# A nanobody against a Corynebacterium amidase

## The target surface

The binder covered a mixed surface on N-acetylmuramoyl-L-alanine amidase from Corynebacterium: an acidic loop near the N terminus, a short, partly helical segment, and a stretch rich in aromatic residues. All structures and outcomes described here came from computational prediction, not laboratory measurement.

Target sequence: MPNAYKTTHTLLTANDDGIAGTRRLLAVHTFEGQDLDAVAMARYQQSLDAAGSYHLVIDRDGASARENDDEYIPWAAMYTGNRAAFHFSLAGRAAMTRDEWLARPAQLETLAQVLAAYSKAYGIPLIRRDAADLARGAWGVCGHADISGAWHESDHTDPGPGFPFDVVIDRAKAILAEALDPNRCTPN

Starting nanobody (VHH) sequence: QVQLQESGGGLVQAGGSLRLTCALSERIDNLNIVGWFRQPPGKEREFVASLKVRDDRTHYTDSVKGRFTISRDNAENTLYLQMNSLKTEDTAVYYCAALRRPPGGYGGGYSYWGQGTQVTVSS

Residues were numbered sequentially along each chain, without an antibody numbering scheme. In the starting model, CDR2 lay along the target loop from L12 to D16, while CDR3 reached target D17, W75 and Y79. Framework residues covered target Q46 to D49, and I33 of CDR1 sat between these regions. Each round edited the parent sequence, meaning the best design up to that point, and was compared with it.

## CDR3 and the aromatic stretch

Round 1 introduced G104F+G108V in CDR3, where G104 had grazed target Y79 and R83 and G108 had brushed target A51. Predicted binding was reduced, and the edits were dropped. F104 rested against Y79, but V108 found no lasting partner. Glycine permits backbone shapes that other residues resist, so the substitutions may have strained the loop more than the aromatic contact repaid.

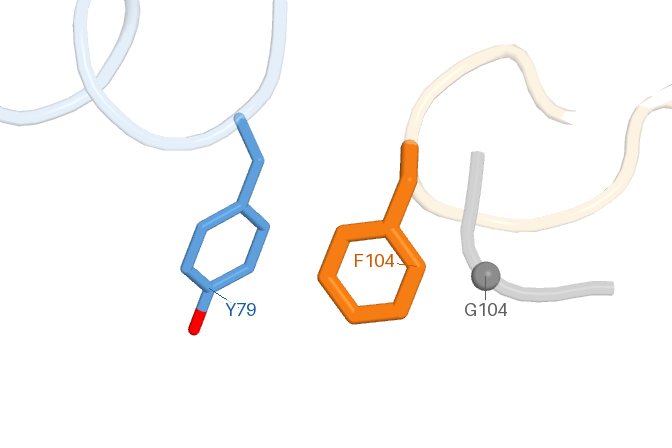
G104F beside target Y79, with the old binder laid onto the new pose; in close-ups the old side chain is gray, the new one orange and target residues blue. Each close-up shows one of several predicted models, with close polar atoms joined by dashes; some don't hold up in repeat predictions, and the text doesn't count them.

In round 2, R101E replaced a CDR3 arginine that formed a salt bridge with target D17 and lay against target W75. The variant came out far behind in the prediction and was discarded. The model could no longer place the binder reliably. Glutamate would probably repel D17, and it lacks the flat, positive group that suits arginine to a tryptophan ring.

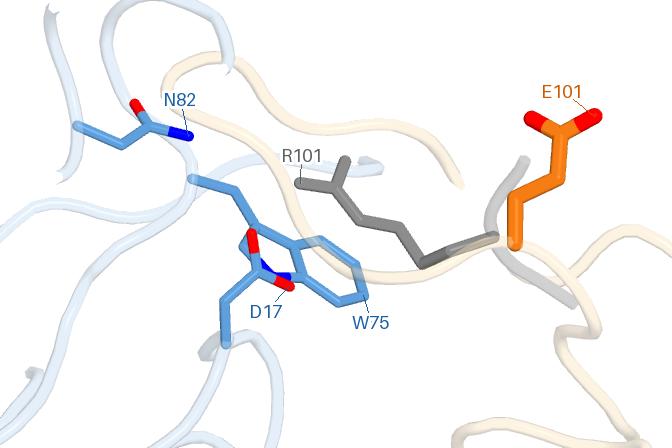
R101E near target D17, W75 and N82, with the variant laid onto the parent's pose.

Round 3 combined R101Y+G104D, changing the arginine at target D17 and W75 and the glycine near target Y79 and R83. The pair greatly underperformed in silico and was not kept. No dependable binding arrangement emerged. Tyrosine cannot form the salt bridge, and aspartate added negative charge near an acidic surface; either could have contributed.

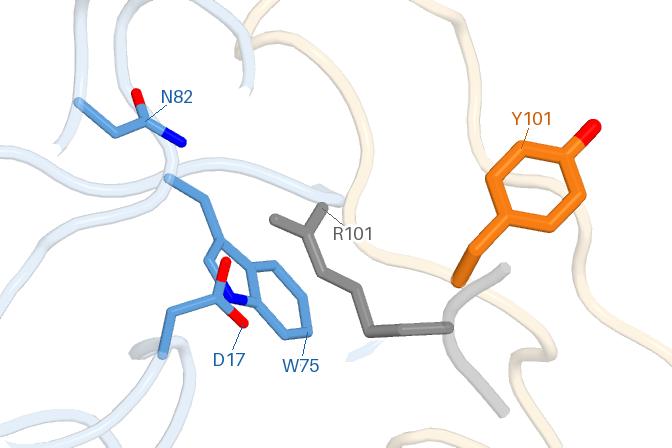
R101Y near target D17, W75 and N82.

Round 4 made R101F alone, putting a nonpolar ring in place of the arginine that met target D17 and W75. Predicted binding was sharply reduced, so R101 stayed. The binder's placement was again uncertain. Phenylalanine could in principle stack on tryptophan, which suggests that the missing ingredient was the positive charge facing D17.

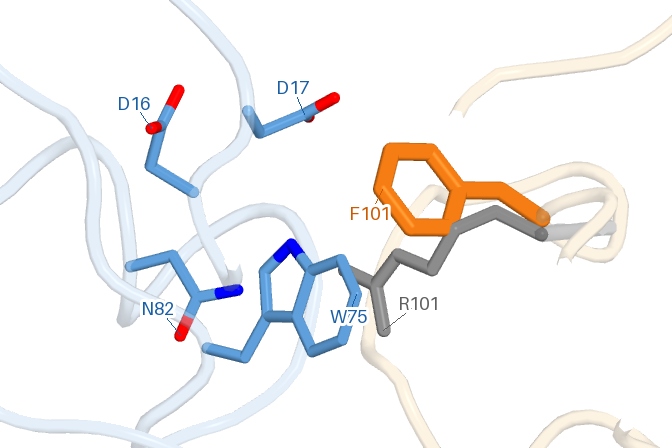
R101F near target D16, D17, W75 and N82.

## CDR2 and the N-terminal loop

Round 5 applied S50T+H59L to CDR2. S50 had only skimmed target A14, whereas H59 lay across target L12, T13 and A14 and hydrogen-bonded to the T13 backbone. The variant was predicted to bind much more tightly and became the parent sequence. T50 remained marginal, and L59 covered the same residues without the hydrogen bond. Leucine may suit this fairly nonpolar stretch because it costs less to strip of water than histidine, although the two edits were not separated.

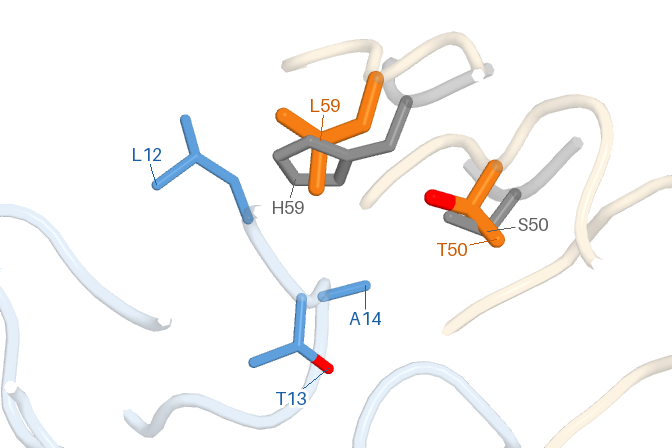
H59L and S50T beside target L12, T13 and A14.

The edit in round 6, R57F, replaced a CDR2 arginine that was salt-bridged to target D16 and leaned on target Y72. It was predicted to destabilize the complex severely and was set aside. The model settled on no trustworthy arrangement. As at binder position 101, a ring apparently could not substitute for an arginine serving both an acid and an aromatic neighbor.

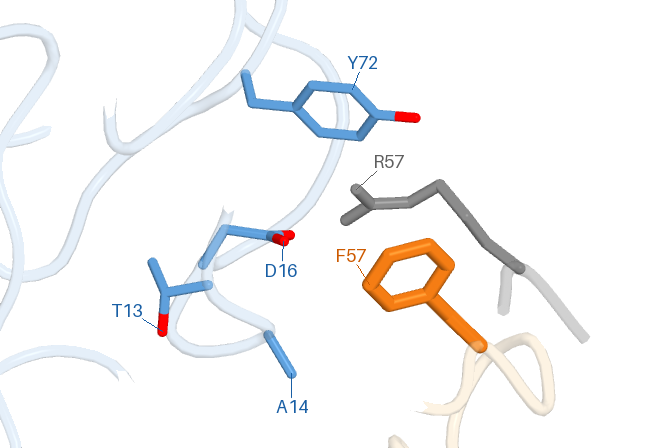
R57F near target T13, A14, D16 and Y72.

## Contacts across the three CDRs

Round 7 paired I33F+Y106R. In the parent sequence, I33 of CDR1 nestled among target A14, L48 and W75, and Y106 of CDR3 touched target E153. This design fell far behind in the prediction and went no further. Its position on the target was unresolved, so there was no evidence of an R106 salt bridge to E153. Phenylalanine may have crowded the space that isoleucine filled, but the arginine could also have been responsible.

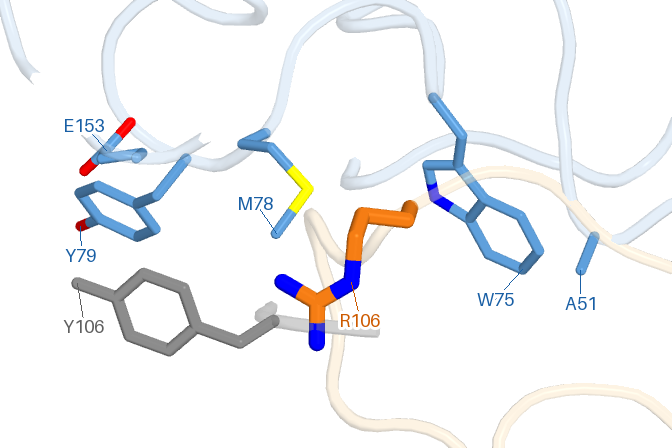
Y106R near target A51, W75, M78, Y79 and E153, with the variant laid onto the parent's pose.

In round 8, L59H+R101Y restored histidine against target L12 to A14 and replaced the arginine at target D17 and W75. Predicted binding dropped steeply, and neither edit was retained. No reliable complex was obtained. The starting design had bound in the model with H59, so the loss of R101 was the likelier cause.

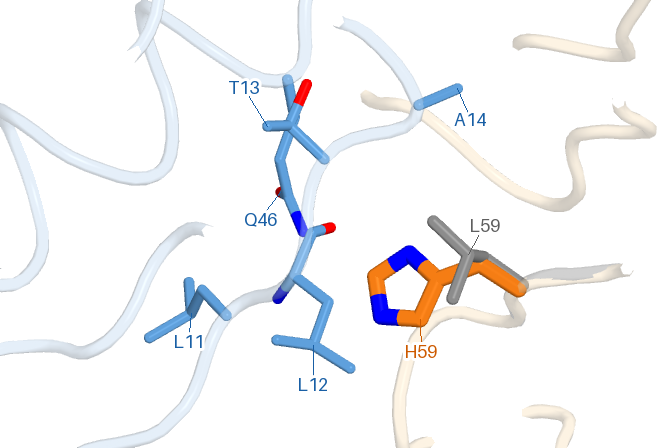
L59H near target L11, L12, T13, A14 and Q46, with the variant laid onto the parent's pose.

Round 9 introduced K52R+G108W. K52 of CDR2 had formed a salt bridge with target D16, hydrogen-bonded to the backbone of A14 and D16, and rested on A14; G108 had brushed target A51. The variant was predicted to bind much more weakly and was dropped. R52 kept only the salt bridge. W108 reached target M78 and H156, binder R54 engaged D16, and binder L99 met A51, yet these additions did not compensate. Lysine's compact tip may fit the loop backbone in a way that arginine's broader group cannot, though W108 may also have disturbed CDR3.

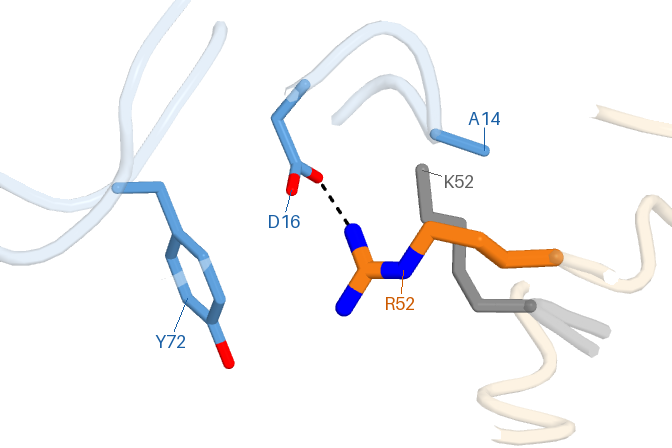
K52R beside target A14, D16 and Y72.

Round 10 made the single edit T50A, at a CDR2 position in slight contact with target A14. It outperformed the parent sequence in silico and was carried forward. A50 touched A14 just as lightly, so the contacts did not explain the gain. A small side chain without a hydroxyl may simply sit more comfortably there.

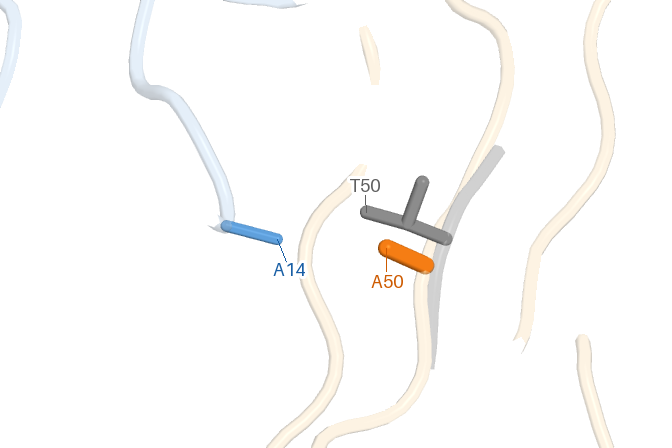
T50A beside target A14.

Round 11 combined A98P+R101A in CDR3, where A98 had grazed target L48 and R101 had engaged target D17 and W75. The pair was predicted to destabilize the complex greatly and was discarded. The binder could not be placed with confidence. Alanine offers neither the charge nor the reach of arginine, and proline may also have distorted the base of the loop.

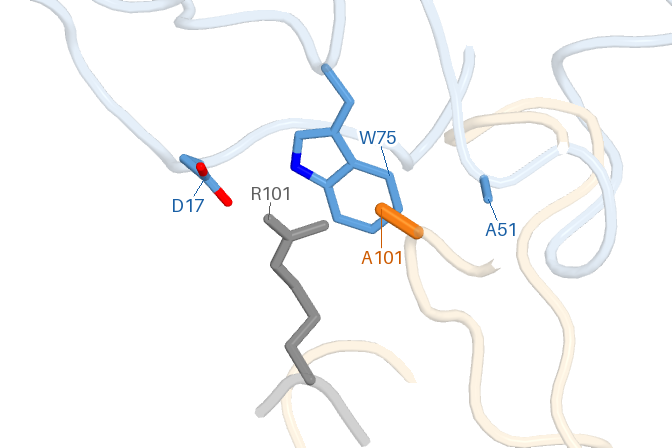
R101A near target D17, A51 and W75, with the variant laid onto the parent's pose.

In round 12, K52R+G105P changed the lysine bonded to target A14 and D16, along with a CDR3 glycine at the edge of target D17. The design underperformed by a wide margin in silico and was not adopted. R52 kept the D16 salt bridge and leaned on target Y72, P105 skimmed target M78 and E153, and binder R54 bonded to the D17 backbone. As in round 9, position 52 lost its backbone hydrogen bonds. This repetition pointed to their importance, although K52R was never tested alone.

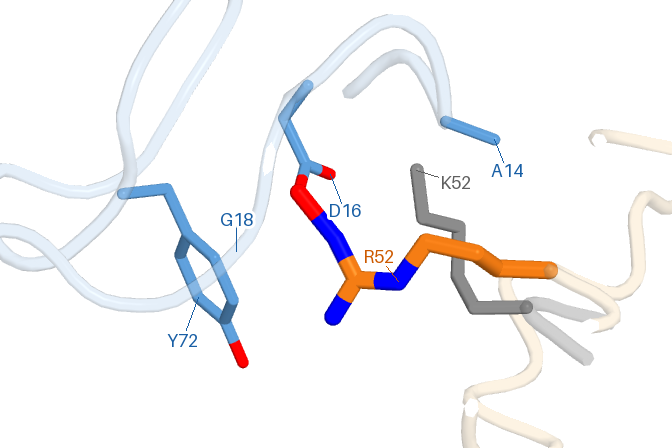
K52R beside target A14, D16, G18 and Y72.

Round 13 applied A97R+Y106D to CDR3. A97 had lain at the fringe of target L48, and Y106 now rested on target M78, Y79 and E153. Predicted binding was greatly reduced, leaving the parent sequence in place. The modelled arrangement was too uncertain to interpret. Arginine may have been too large for the loop's base, or aspartate may have been repelled by E153.

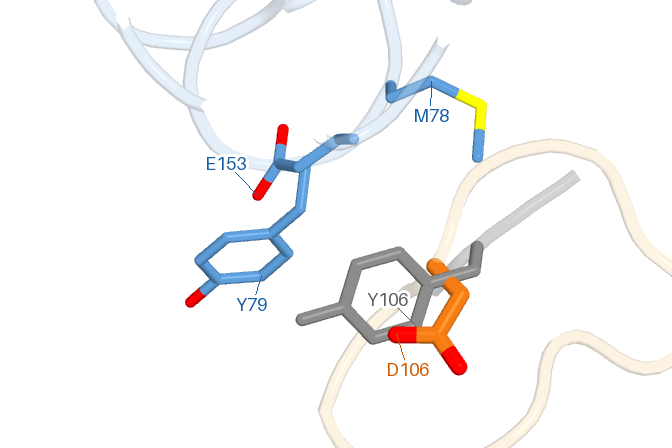
Y106D near target M78, Y79 and E153.

Round 14 tested I33L alone, exchanging isomers at the CDR1 position among target A14, L48 and W75. The variant came out far behind in the prediction, and I33 was retained. Leucine still met A14 and L48 but lost W75. Because the two residues are equal in size and similarly hydrophobic, shape was the likely cause: isoleucine branches closer to the backbone, which apparently helped it meet all three partners.

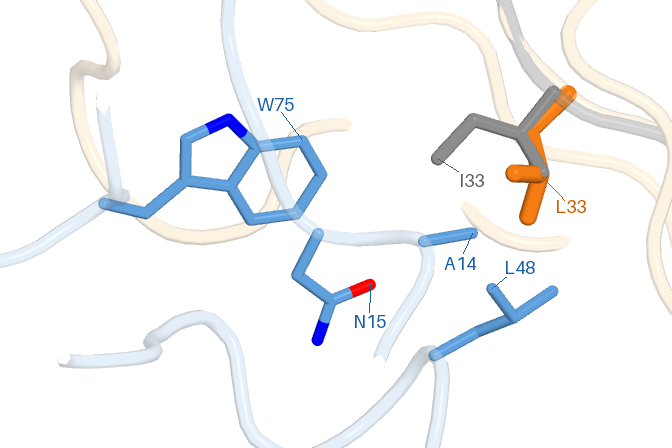
I33L near target A14, N15, L48 and W75.

## The distal CDR3 and neighboring contacts

Round 15 introduced Y106G+Y110E in CDR3. Y106 had lain against target M78, Y79 and E153, while Y110 had no persistent partner on the target. Predicted binding was improved, and this variant became the parent sequence. G106 only brushed M78 and Y79, and E110 likewise made no lasting contact, so the gain did not come from new contacts at these positions. Glycine may have relaxed the loop, or glutamate may have suited a position facing solvent; neither edit was isolated.

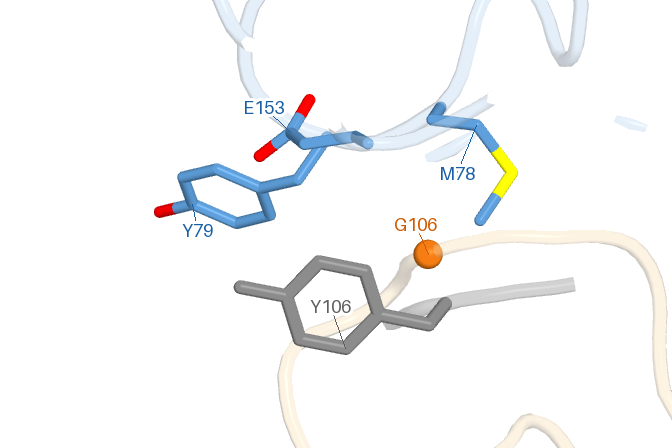
Y106G beside target M78, Y79 and E153.

Round 16 paired G106A+S111N. G106 had skimmed target M78 and Y79, and S111, near the end of CDR3, had rested on target L48 and hydrogen-bonded to target D49. The variant was predicted to bind far more weakly and was dropped. A106 settled against M78 and N111 kept the hydrogen bond, but the L48 contact disappeared, as did the packing of framework W113 on D49. The larger asparagine may have pushed this edge apart, although a stiffer loop could also have contributed.

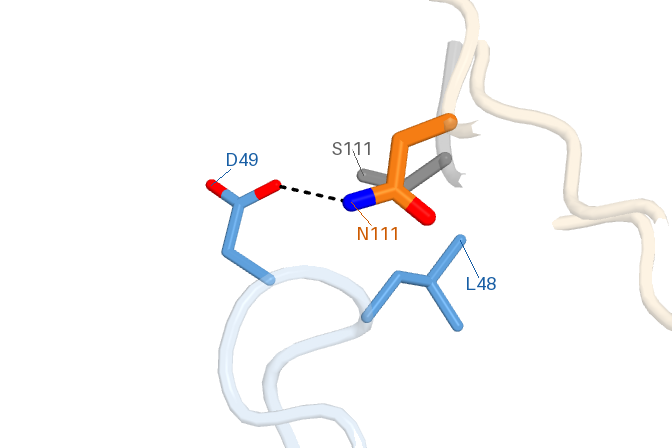
S111N beside target L48 and D49.

In round 17, K52W+G106Y replaced the lysine bonded to target A14 and D16 and returned tyrosine to the position near target M78 and Y79. The combination was predicted to destabilize the complex strongly and was not kept. The model found no convincing placement. Earlier parent sequences had accommodated Y106, which cast suspicion on W52, a bulky residue with no charge to offer D16.

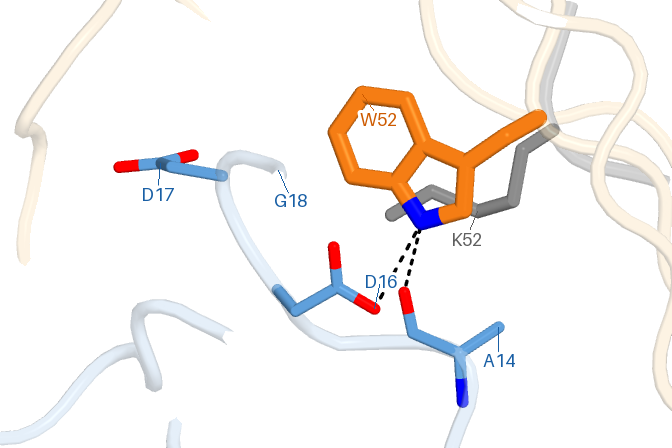
K52W near target A14, D16, D17 and G18.

Round 18 made A50S+G106Y, restoring the starting residues at positions that lightly touched target A14 and target M78 and Y79, respectively. The design heavily underperformed in silico and was discarded. S50 stayed marginal, Y106 lay on M78 and Y79, and binder L59 gained contact with target T13. However, binder R101 lost both its D17 salt bridge and its W75 contact. Tyrosine may have shifted CDR3 in this background, but since S50, Y106 and an engaged R101 had coexisted at the start, neither edit explained the loss by itself.

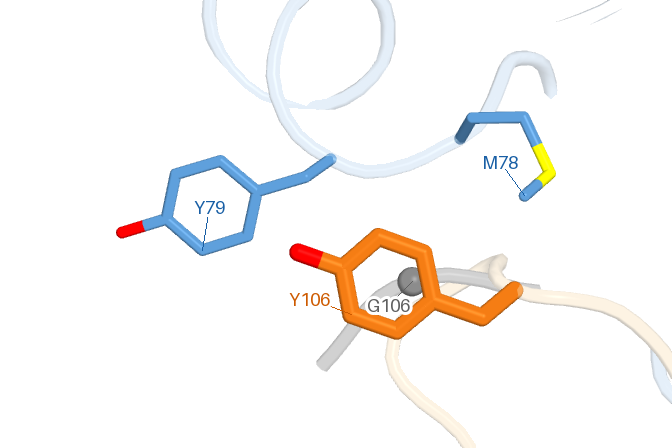
G106Y beside target M78 and Y79.

## The resulting interface

The best design was that of round 15, carrying S50A+H59L+Y106G+Y110E relative to the start. It came out far ahead of the starting nanobody in the prediction, and its interface was modelled with confidence.

Final sequence: QVQLQESGGGLVQAGGSLRLTCALSERIDNLNIVGWFRQPPGKEREFVAALKVRDDRTLYTDSVKGRFTISRDNAENTLYLQMNSLKTEDTAVYYCAALRRPPGGGGGGESYWGQGTQVTVSS

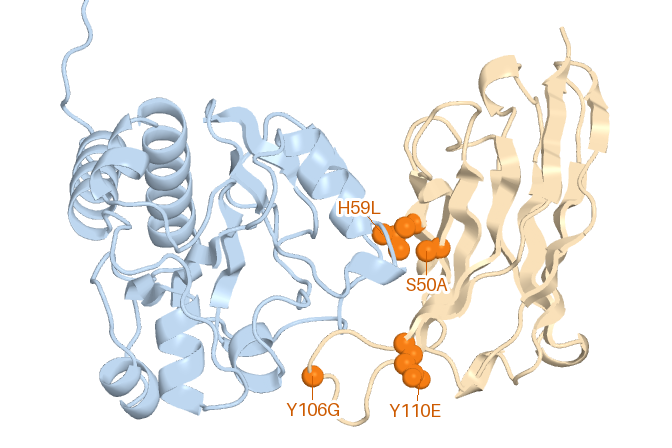
The final complex, with the target pale blue, the binder pale orange and side chains that differ from the start as orange spheres.

The predictions favored positive charges facing the target's acidic loop: lysine at binder position 52 for D16 and the adjacent backbone, arginine at 57 for D16 and Y72, and arginine at 101 for D17 and W75. The nonpolar center favored isoleucine at 33, fitted among target A14, L48 and W75, with binder L99 alongside. A small polar serine at 111 suited target L48 and D49. Framework F37, R45, F47 and W113 covered target Q46 to D49, but were never varied.

Around this core, the predictions favored alanine at binder position 50 and, on the evidence of paired edits, leucine at 59 against target L12 and glycine at 106 with glutamate at 110. They argued against removing the three positive charges, reshaping I33, or placing bulky or rigid residues at the CDR3 glycines. Added contact with target M78 and Y79 never accompanied a predicted gain, whereas every variant that lost core contacts fared much worse.